Side-chain preferences of a minibinder against a glyoxalase-domain protein

A tryptophan in a helix near the amino terminus was the most distinctive residue of the site, which also took in several strands and their neighbouring loops. The target was a glyoxalase/fosfomycin resistance/dioxygenase domain-containing protein, and the binder was a three-helix minibinder of 78 residues. All structures were computed, and every verdict on binding was a prediction drawn from a modelled interface rather than a measurement.

Target sequence: MKTNRRNWIKKMSLLITGIGFAKYNLFANTNSELPNNNPFSINQQSNNLENMQLGAFSMSLNVKDIHASKTFYENLGFTVFGGDIKNNYLIMKNGNALIGIFQGMFEGNILTFNPGWDENAKDVKDFTDIRDIQKQLKSKGVALISEADETTNGPASIVLMDPDGNQILLDQHR

Starting design: MDAKTQTYVQILQPLVGVPSEELKEYLSWEQDELADLEEQLADDPDNEELQHEAAVTRGLIAAIKLMLFIKMRHAMAQ

In silico complex, binder last:
């Protein structure tokens, strides 16, 4: 037990000092070495930003007492739309407004998008697959914390942060 | 992106491949460590070394929790 914890602490101390992991920066090494380094053609790919559809939006809220939070949001006119309180999370809905309440599962709050779904968890006909979203974000130099496996299709997720450290989850369920 | 956010991202990268059971064990260790550091800080609140160690430990806890949450979401989508 304590020996394994000391090894874990050693690994994390090396990671925090940046030893051995600086070269795993996904965008610093690839942005300057892209196969097409033509500066005049870079914006042709970015012209499709308005076609990148992130899907239904919700706030994933970190809560301390899910029963108290459920009651509070019910008083705001939300109703349970999904989830299972026995698993410490609920998805709540008021019109097209969606919130998720999650007890003790993460720190802070998470901006959450569901590619391929509308606000009723119904399939959207023309959506941007999460792997195509990932490719477009990478091509723009956006760093990703967690990536989808581009060799797969169907459900996947990616995680990133905005410049202020706000956490963003793209969570594709189809 | 500020230096604190950059450090958090650097902690998250190597956790992506770690199995859930190991992450739960690491979470328990770091939570115990944070409790000990907070107890020491209560007696010595201006100690910059303890403040730094607590901040790093909080970052590790947050990163481990996020990875466990992501893995839970993937399992539920299956």
């Amino acid at each position: 037990m304590k020996t394994n914890r000391r090894n874990w602490i050693k690994k994390m101390s090396l990671l925090i000092t940046g030893i051995g992991f600086a070269k795993y920066n996904l965008f610093a090494n690839t942005n300057s070495e892209l196969p097409n380094n033509n500066p005049f053609s870079i914006n042709q790919q970015s012209n499709n930003l308005e076609n990148m559809q992130l899907g239904a939006f919700s706030m994933s809220l970190n809560v301390k007492d899910i029963h108290a939070s459920k009651t509070f949001y019910e008083n705001l006119g939300f109703t349970v739309f999904g989830g299972d309180i026995k698993n410490n999370y609920l998805i709540m809905k008021n019109g097209n407004a969606l919130i998720g309440i999650f007890q003790g599962m993460f720190e802070g709050n998470i901006l959450t998008f569901n590619p391929g779904w509308d606000e009723n968890a119904k399939d959207v006909k023309d959506f941007t697959d999460i792997r195509d979203i990932q490719k477009q974000l990478k091509s723009k130099g956006v760093a990703l914390i967690s990536e989808a496996d581009e060799t797969t299709n169907g459900p996947a997720s990616i995680v990133l942060m905005d410049p202020d450290g706000n956490q963003i989850l793209l969570d594709q369920h189809r | 992106m500020d230096a604190k956010t950059q450090t958090y991202v650097q902690i998250l990268q190597p956790l992506v491949g770690v199995p859930s059971e190991e992450l739960k064990e690491y979470l328990s260790w770091e939570q115990d460590e944070l409790a000990d550091l907070e107890e020491q800080l209560a007696d010595d609140p201006d100690n910059e070394e303890l403040q730094h160690e607590a901040a790093v430990t909080r970052g590790l806890i947050a990163a481990i929790k996020l990875m466990l949450f992501i893995k839970m979401r993937h399992a539920m989508a299956q």

Each step introduced substitutions into the best design so far, termed the template.

The first step combined W29D and L66N. Binder Trp29, on the second helix, lay against target Asn4, Arg5 and the tryptophan, Trp8, while Leu66, on the third, grazed target Ile110, Val159 and Gln167. The variant was a poorer predicted binder and was set aside. It could not be placed reliably on the target; lost hydrophobic surface was a plausible cause, although the two substitutions could not be separated.

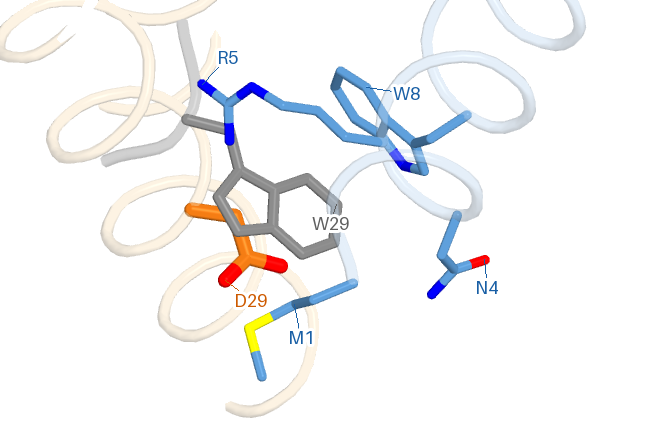
W29D beside target Met1, Asn4, Arg5 and Trp8, with the old side chain gray, the new one orange and target residues blue. In every panel, a dashed line is a polar contact in that particular model; the text goes by what most predictions agree on, which may be fewer bonds.

The second step made V9I, P14L, W29Q and F69V. On the binder's first helix, Val9 rested on target Ile145 and Pro14 on target Leu15. Trp29 covered the target's amino-terminal patch, and Phe69, on the third helix, sat among target Phe102, Met105, Phe106 and Ile110. This design was predicted to bind far worse. Its position was uncertain, but removing aromatic rings from two separate patches may have been costly.

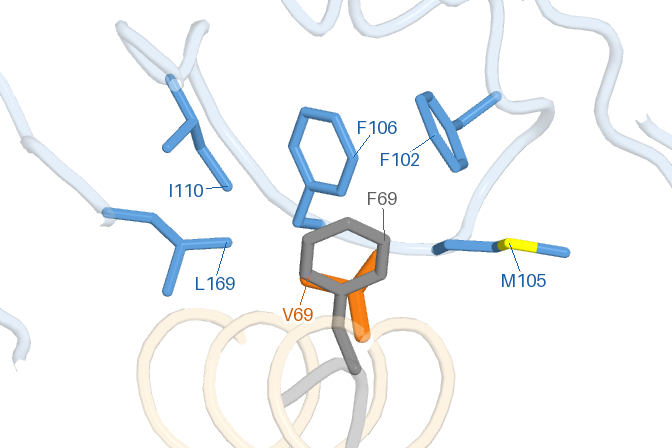
F69V with target Phe102, Met105, Phe106, Ile110 and Leu169.

Next came I11E, E25I, L66Y and I70V. Binder Ile11 and Glu25 only brushed target Leu15 and Met1, respectively, while Leu66 lightly met the target's strands and Ile70 leaned on target Val159. A much weaker binder was expected from this combination. No dependable complex emerged, though a charge beside a leucine or a bulky ring against the strands could have been responsible.

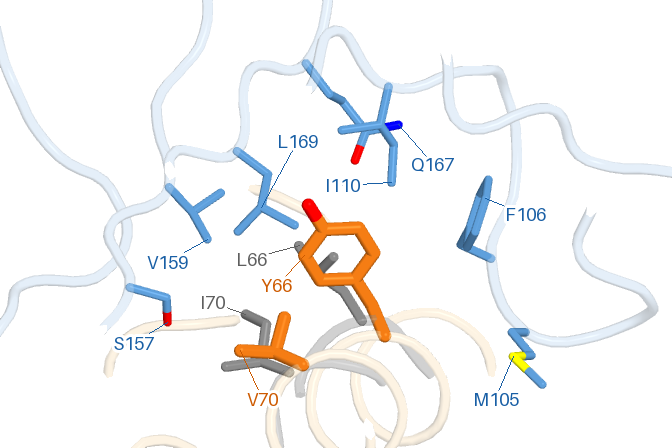
L66Y and I70V with target Met105, Phe106, Ile110, Val159, Gln167 and Leu169.

In the fourth step, F69K alone replaced the binder ring that lay in the hydrophobic cluster around target Phe102 and Phe106. The result was a far poorer predicted binder. Although the variant had no trustworthy placement, the loss could be assigned to this position. A flexible, charged lysine presumably could neither reproduce the ring's packing nor tolerate such nonpolar surroundings.

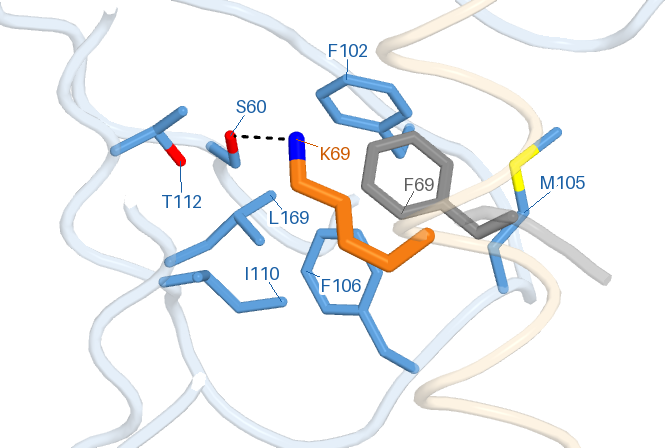
F69K among target Phe102, Met105, Phe106, Ile110 and Leu169.

The fifth step, still from the starting design, was R73A. Binder Arg73, late in the third helix, formed a salt bridge with target Asp171 and a hydrogen bond to target His173. The variant was predicted to bind better and became the template. Ala73 only skimmed target Leu169, Asp171 and His173, and the binder shifted, bringing its His74 onto target Pro155 and drawing its Leu60 off target Met12. The small side chain may have allowed a better seating, and exposed polar pairs often gain little over their interactions with water.

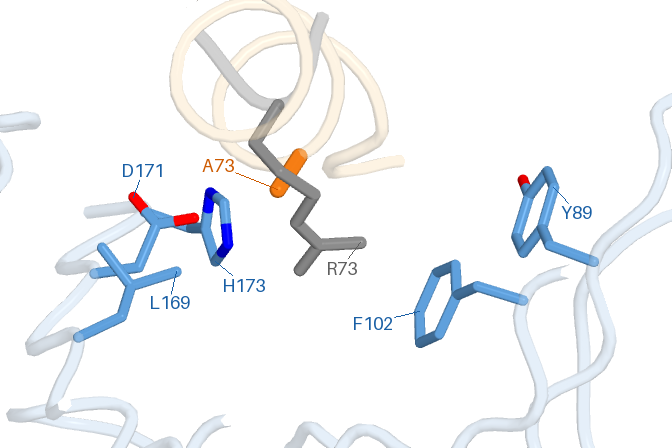
R73A with target Tyr89, Phe102, Leu169, Asp171 and His173.

The sixth step brought K4H, Y8M, L60K and M76V. In the binder's first helix, Lys4 had no stable partner and Tyr8 lay on target Met161; in the third, Leu60 grazed target Ser13 and Met76 met target Tyr89. This was a better predicted binder, and all four substitutions were carried forward. His4 hydrogen-bonded to target Glu107, Met8 and Val76 kept their predecessors' partners, and Lys60 lightly touched target Met12 and Ile16. The binder moved again: its Leu12 reached target Ser146 and Val159, and its Gln13 bonded to the backbone of target Glu147, while its Leu66 and Ile70 lost their packing on target Gln167 and Val159. The new hydrogen bonds may have helped, but no single substitution could be credited.

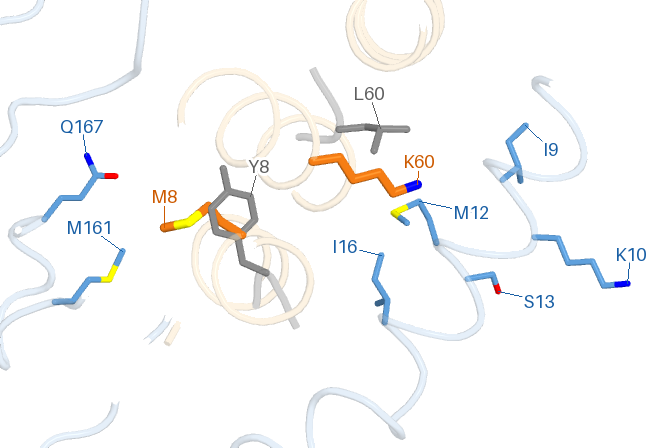
Y8M and L60K with target Met12, Ser13, Ile16, Met161 and Gln167.

D32L and K65G followed. Binder Asp32 made only glancing contact with target Arg5, as Lys65 did with the target loop from Gly104 to Phe106. The pair was expected to give a much weaker binder and was dropped. Leu32 found no steady partner, and Gly65 just reached target Met105. Such small contact changes did not explain the loss, though glycine may have destabilized the helix one turn from binder Phe69.

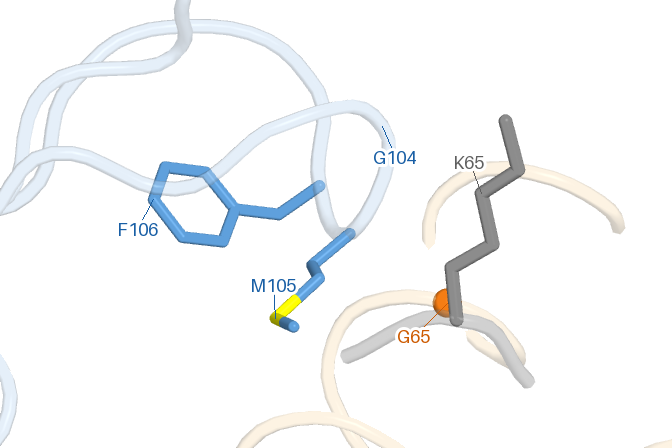
K65G beside target Gly104, Met105 and Phe106.

The eighth step comprised Q10Y, P14K, W29E and F69K. Binder Gln10 brushed target Leu15 and Ile16, Pro14 rested on that same leucine, and Trp29 and Phe69 occupied their usual patches. The variant was predicted to bind far worse, and no reliable arrangement was found for it. F69K had been damaging alone and might have sufficed here, leaving the other effects unknown.

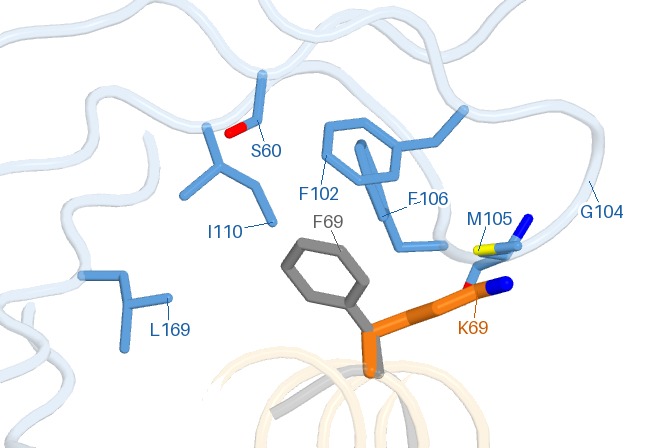
F69K with target Phe102, Met105, Phe106 and Ile110, the variant overlaid on the earlier design's pose.

In the ninth step, W29E and F69A replaced the binder's rings beside target Trp8 and Phe102, respectively. A far poorer predicted binder resulted, with its placement unresolved. Alanine brought no charge to the phenylalanine cluster, so lost packing there, a glutamate unable to cover the tryptophan patch, or both probably accounted for the decline.

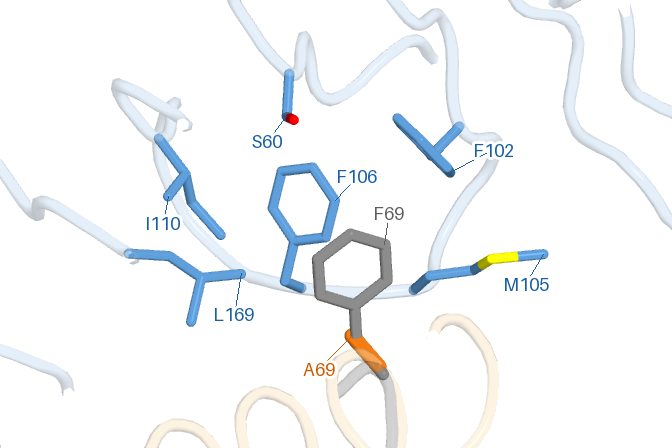
F69A with target Phe102, Met105, Phe106 and Leu169, the variant superposed on the earlier design's pose.

The tenth step was the single substitution V9L, where the binder's valine touched both target Ile145 and Met161. It was predicted to bind worse, and valine was retained. Leu9 kept the isoleucine but lost the methionine, although binder Gln10 and Lys65 gained contacts with target Ile16 and Glu107. The compact, branched shape of valine apparently suited this space better than a longer side chain.

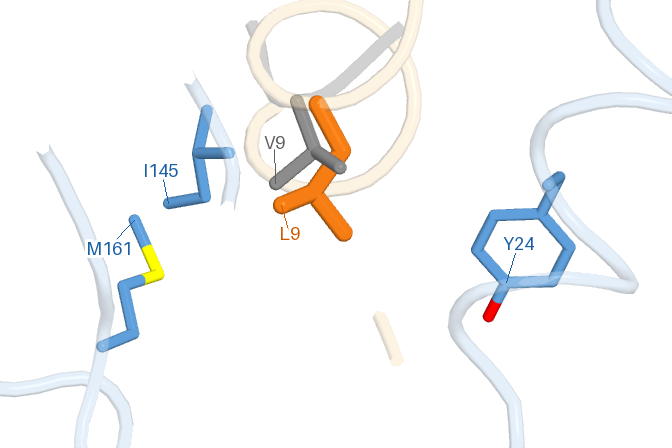
V9L with target Tyr24, Ile145 and Met161.

The eleventh step made Y26L, W29Y, I61K and H74Q. Binder Tyr26 lay against target Thr3 and Trp8, a turn from Trp29 on its patch; Ile61 grazed target Glu107, and His74 rested on target Pro155. This design was expected to be a much weaker binder. The pose changed, with Leu26 moving to target Ile9, Met12 and Ser13, and Tyr29 to target Ile9, Lys10 and Ser13. Lys61 and Gln74 made only faint contacts. Binder Val18 and Glu22 now met target Trp8, but binder Glu30 lost its hydrogen bond to that residue, and Gln13 its bond to the target backbone. The original aromatic pair may have held the second helix in register.

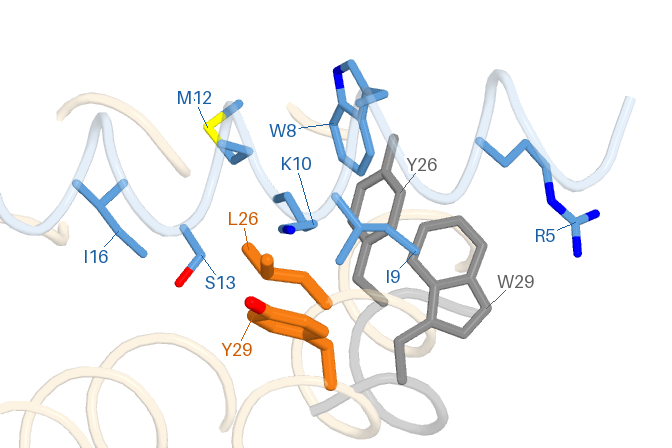
W29Y and Y26L with target Arg5, Trp8, Ile9, Lys10, Met12 and Ser13.

The twelfth step, H4M with H74R, replaced the binder histidines that bonded to target Glu107 and lay on target Pro155. The outcome was a better predicted binder, which became the template. Met4 lay along the glutamate in place of the hydrogen bond, and Arg74 stayed on the proline. Longer, flexible side chains may have fitted these loops more closely, but their contributions were not separated.

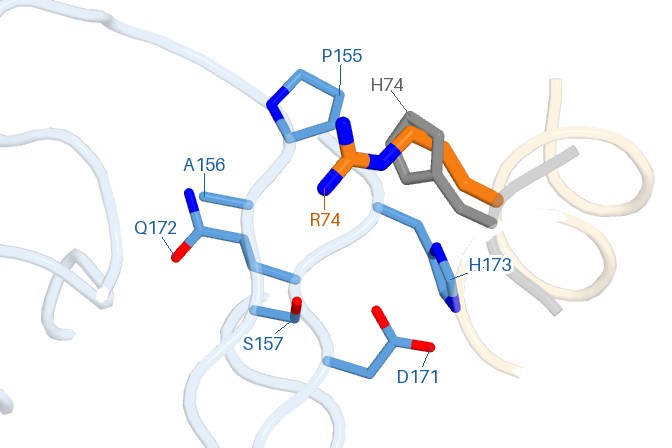
H74R with target Pro155, Ala156, Ser157, Asp171 and His173.

Q13R and A62T came next. Binder Gln13 supplied the hydrogen bond to the backbone of target Glu147, and Ala62 sat against target Glu107. The variant was predicted to bind far worse and could not be positioned with confidence. Arginine may have broken the backbone bond, or threonine, which is larger than alanine and less suited to helices, may have crowded the loop.

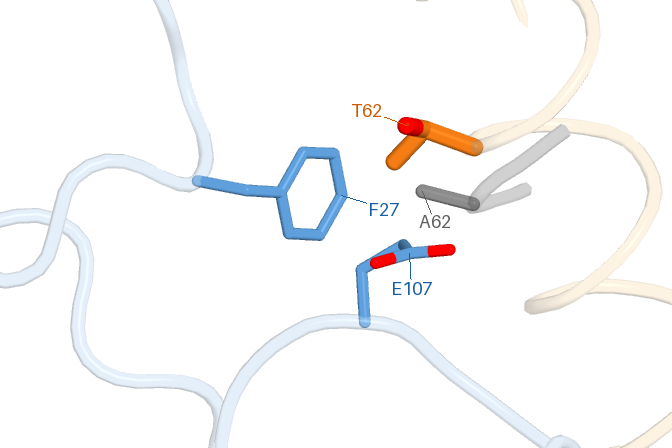
A62T with target Phe27 and Glu107.

In the fourteenth step, M4K returned the starting lysine to the position where the binder's methionine lay along target Glu107. This alone produced a far poorer predicted binder. Lys4 held no steady contact, despite the possibility of a salt bridge; binder Met8 gained packing on target Met161, while Ala77 lost target Trp117. The position seemed to prefer an uncharged side chain, although these contacts hardly explained the size of the effect.

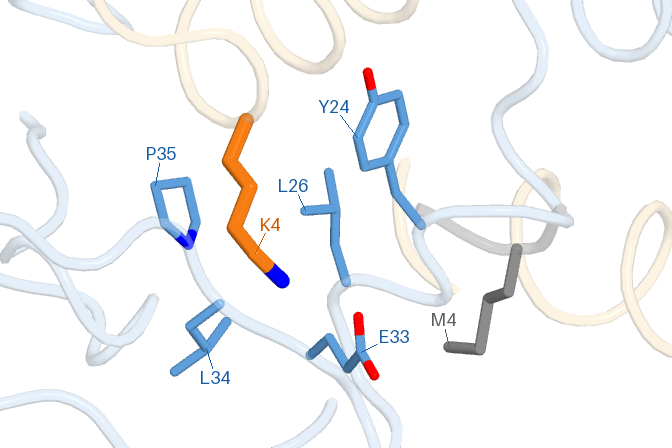
M4K with target Tyr24, Leu26, Glu33, Leu34 and Pro35, the old binder overlaid on the new pose.

Another reversion, A73R, replaced the binder alanine that skimmed target Asp171 and His173. It was predicted to bind about as well as the template, which was kept. Arg73 now lay on target Phe102 without recovering its salt bridge, and binder Met72 gained target Tyr89. The earlier advantage of alanine thus probably depended on the surrounding sequence and pose.

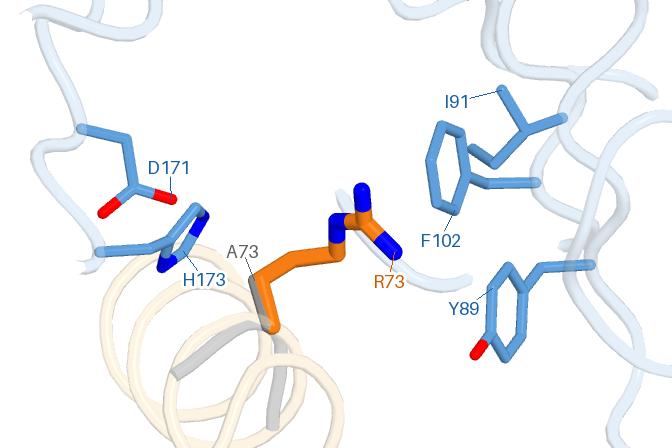
A73R with target Tyr89, Ile91, Phe102, Asp171 and His173.

The sixteenth step introduced Q6I, T7Y, V16L and H52Y. Binder Gln6 and His52 lacked stable partners, Thr7 rested on target Ile16, and Val16, in a loop, brushed target Ser146. The design was expected to be a much weaker binder. Ile6 reached target Met161, neither tyrosine held a contact, and Leu16 remained marginal. The binder shifted and, despite some gains elsewhere, its Thr5, Ile11 and Leu12 lost target Met161, Met12 and Ile145, respectively. Added bulk at positions 6 and 7 may have unseated the first helix.

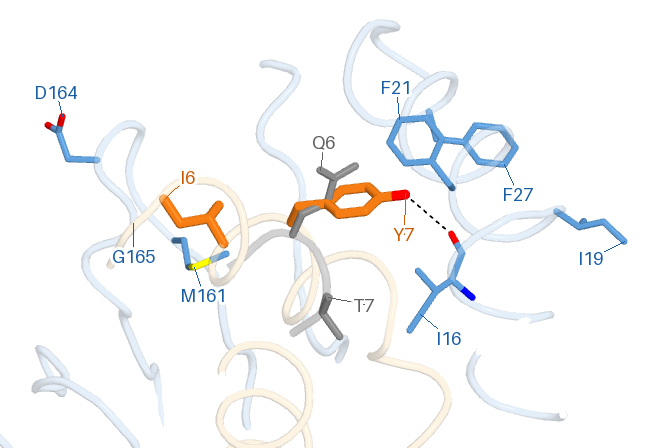
Q6I and T7Y with target Ile16, Ile19, Phe21, Phe27 and Met161.

The best design overall was the template from the twelfth step, which differed from the start by K4M, Y8M, L60K, R73A, H74R and M76V. It was predicted to bind far better than the starting design, and its interface was modelled with confidence.

Final design: MDAMTQTMVQILQPLVGVPSEELKEYLSWEQDELADLEEQLADDPDNEELQHEAAVTRGKIAAIKLMLFIKMARAVAQ

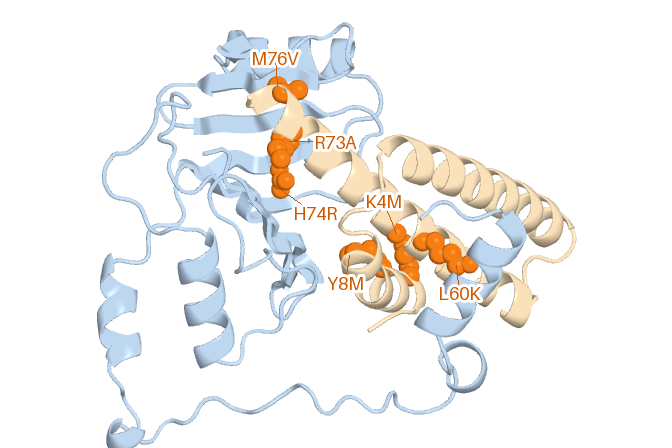
The whole final complex, with the target pale blue, the binder pale orange and side chains that differ from the start as orange spheres.

Taken together, the predictions favored aromatic anchors on two patches of the target. The clearest was binder Phe69, against target Phe102, Met105 and Phe106. The other was binder Trp29 with Tyr26 around target Trp8, supported by a hydrogen bond from binder Glu30, although neither ring was changed alone. On the binder's first helix, they preferred methionine to lysine at position 4 and valine to leucine at position 9, with Thr7, Ile11 and Leu12 providing packing and Gln13 bonding to the target backbone. Binder position 73 needed no salt bridge, and alanine sufficed. The predictions disfavored lysine at position 69 and, on the weaker evidence of combined substitutions, smaller or polar replacements for the anchors, glycine within the third helix, and extra bulk at positions 7, 62 and 66.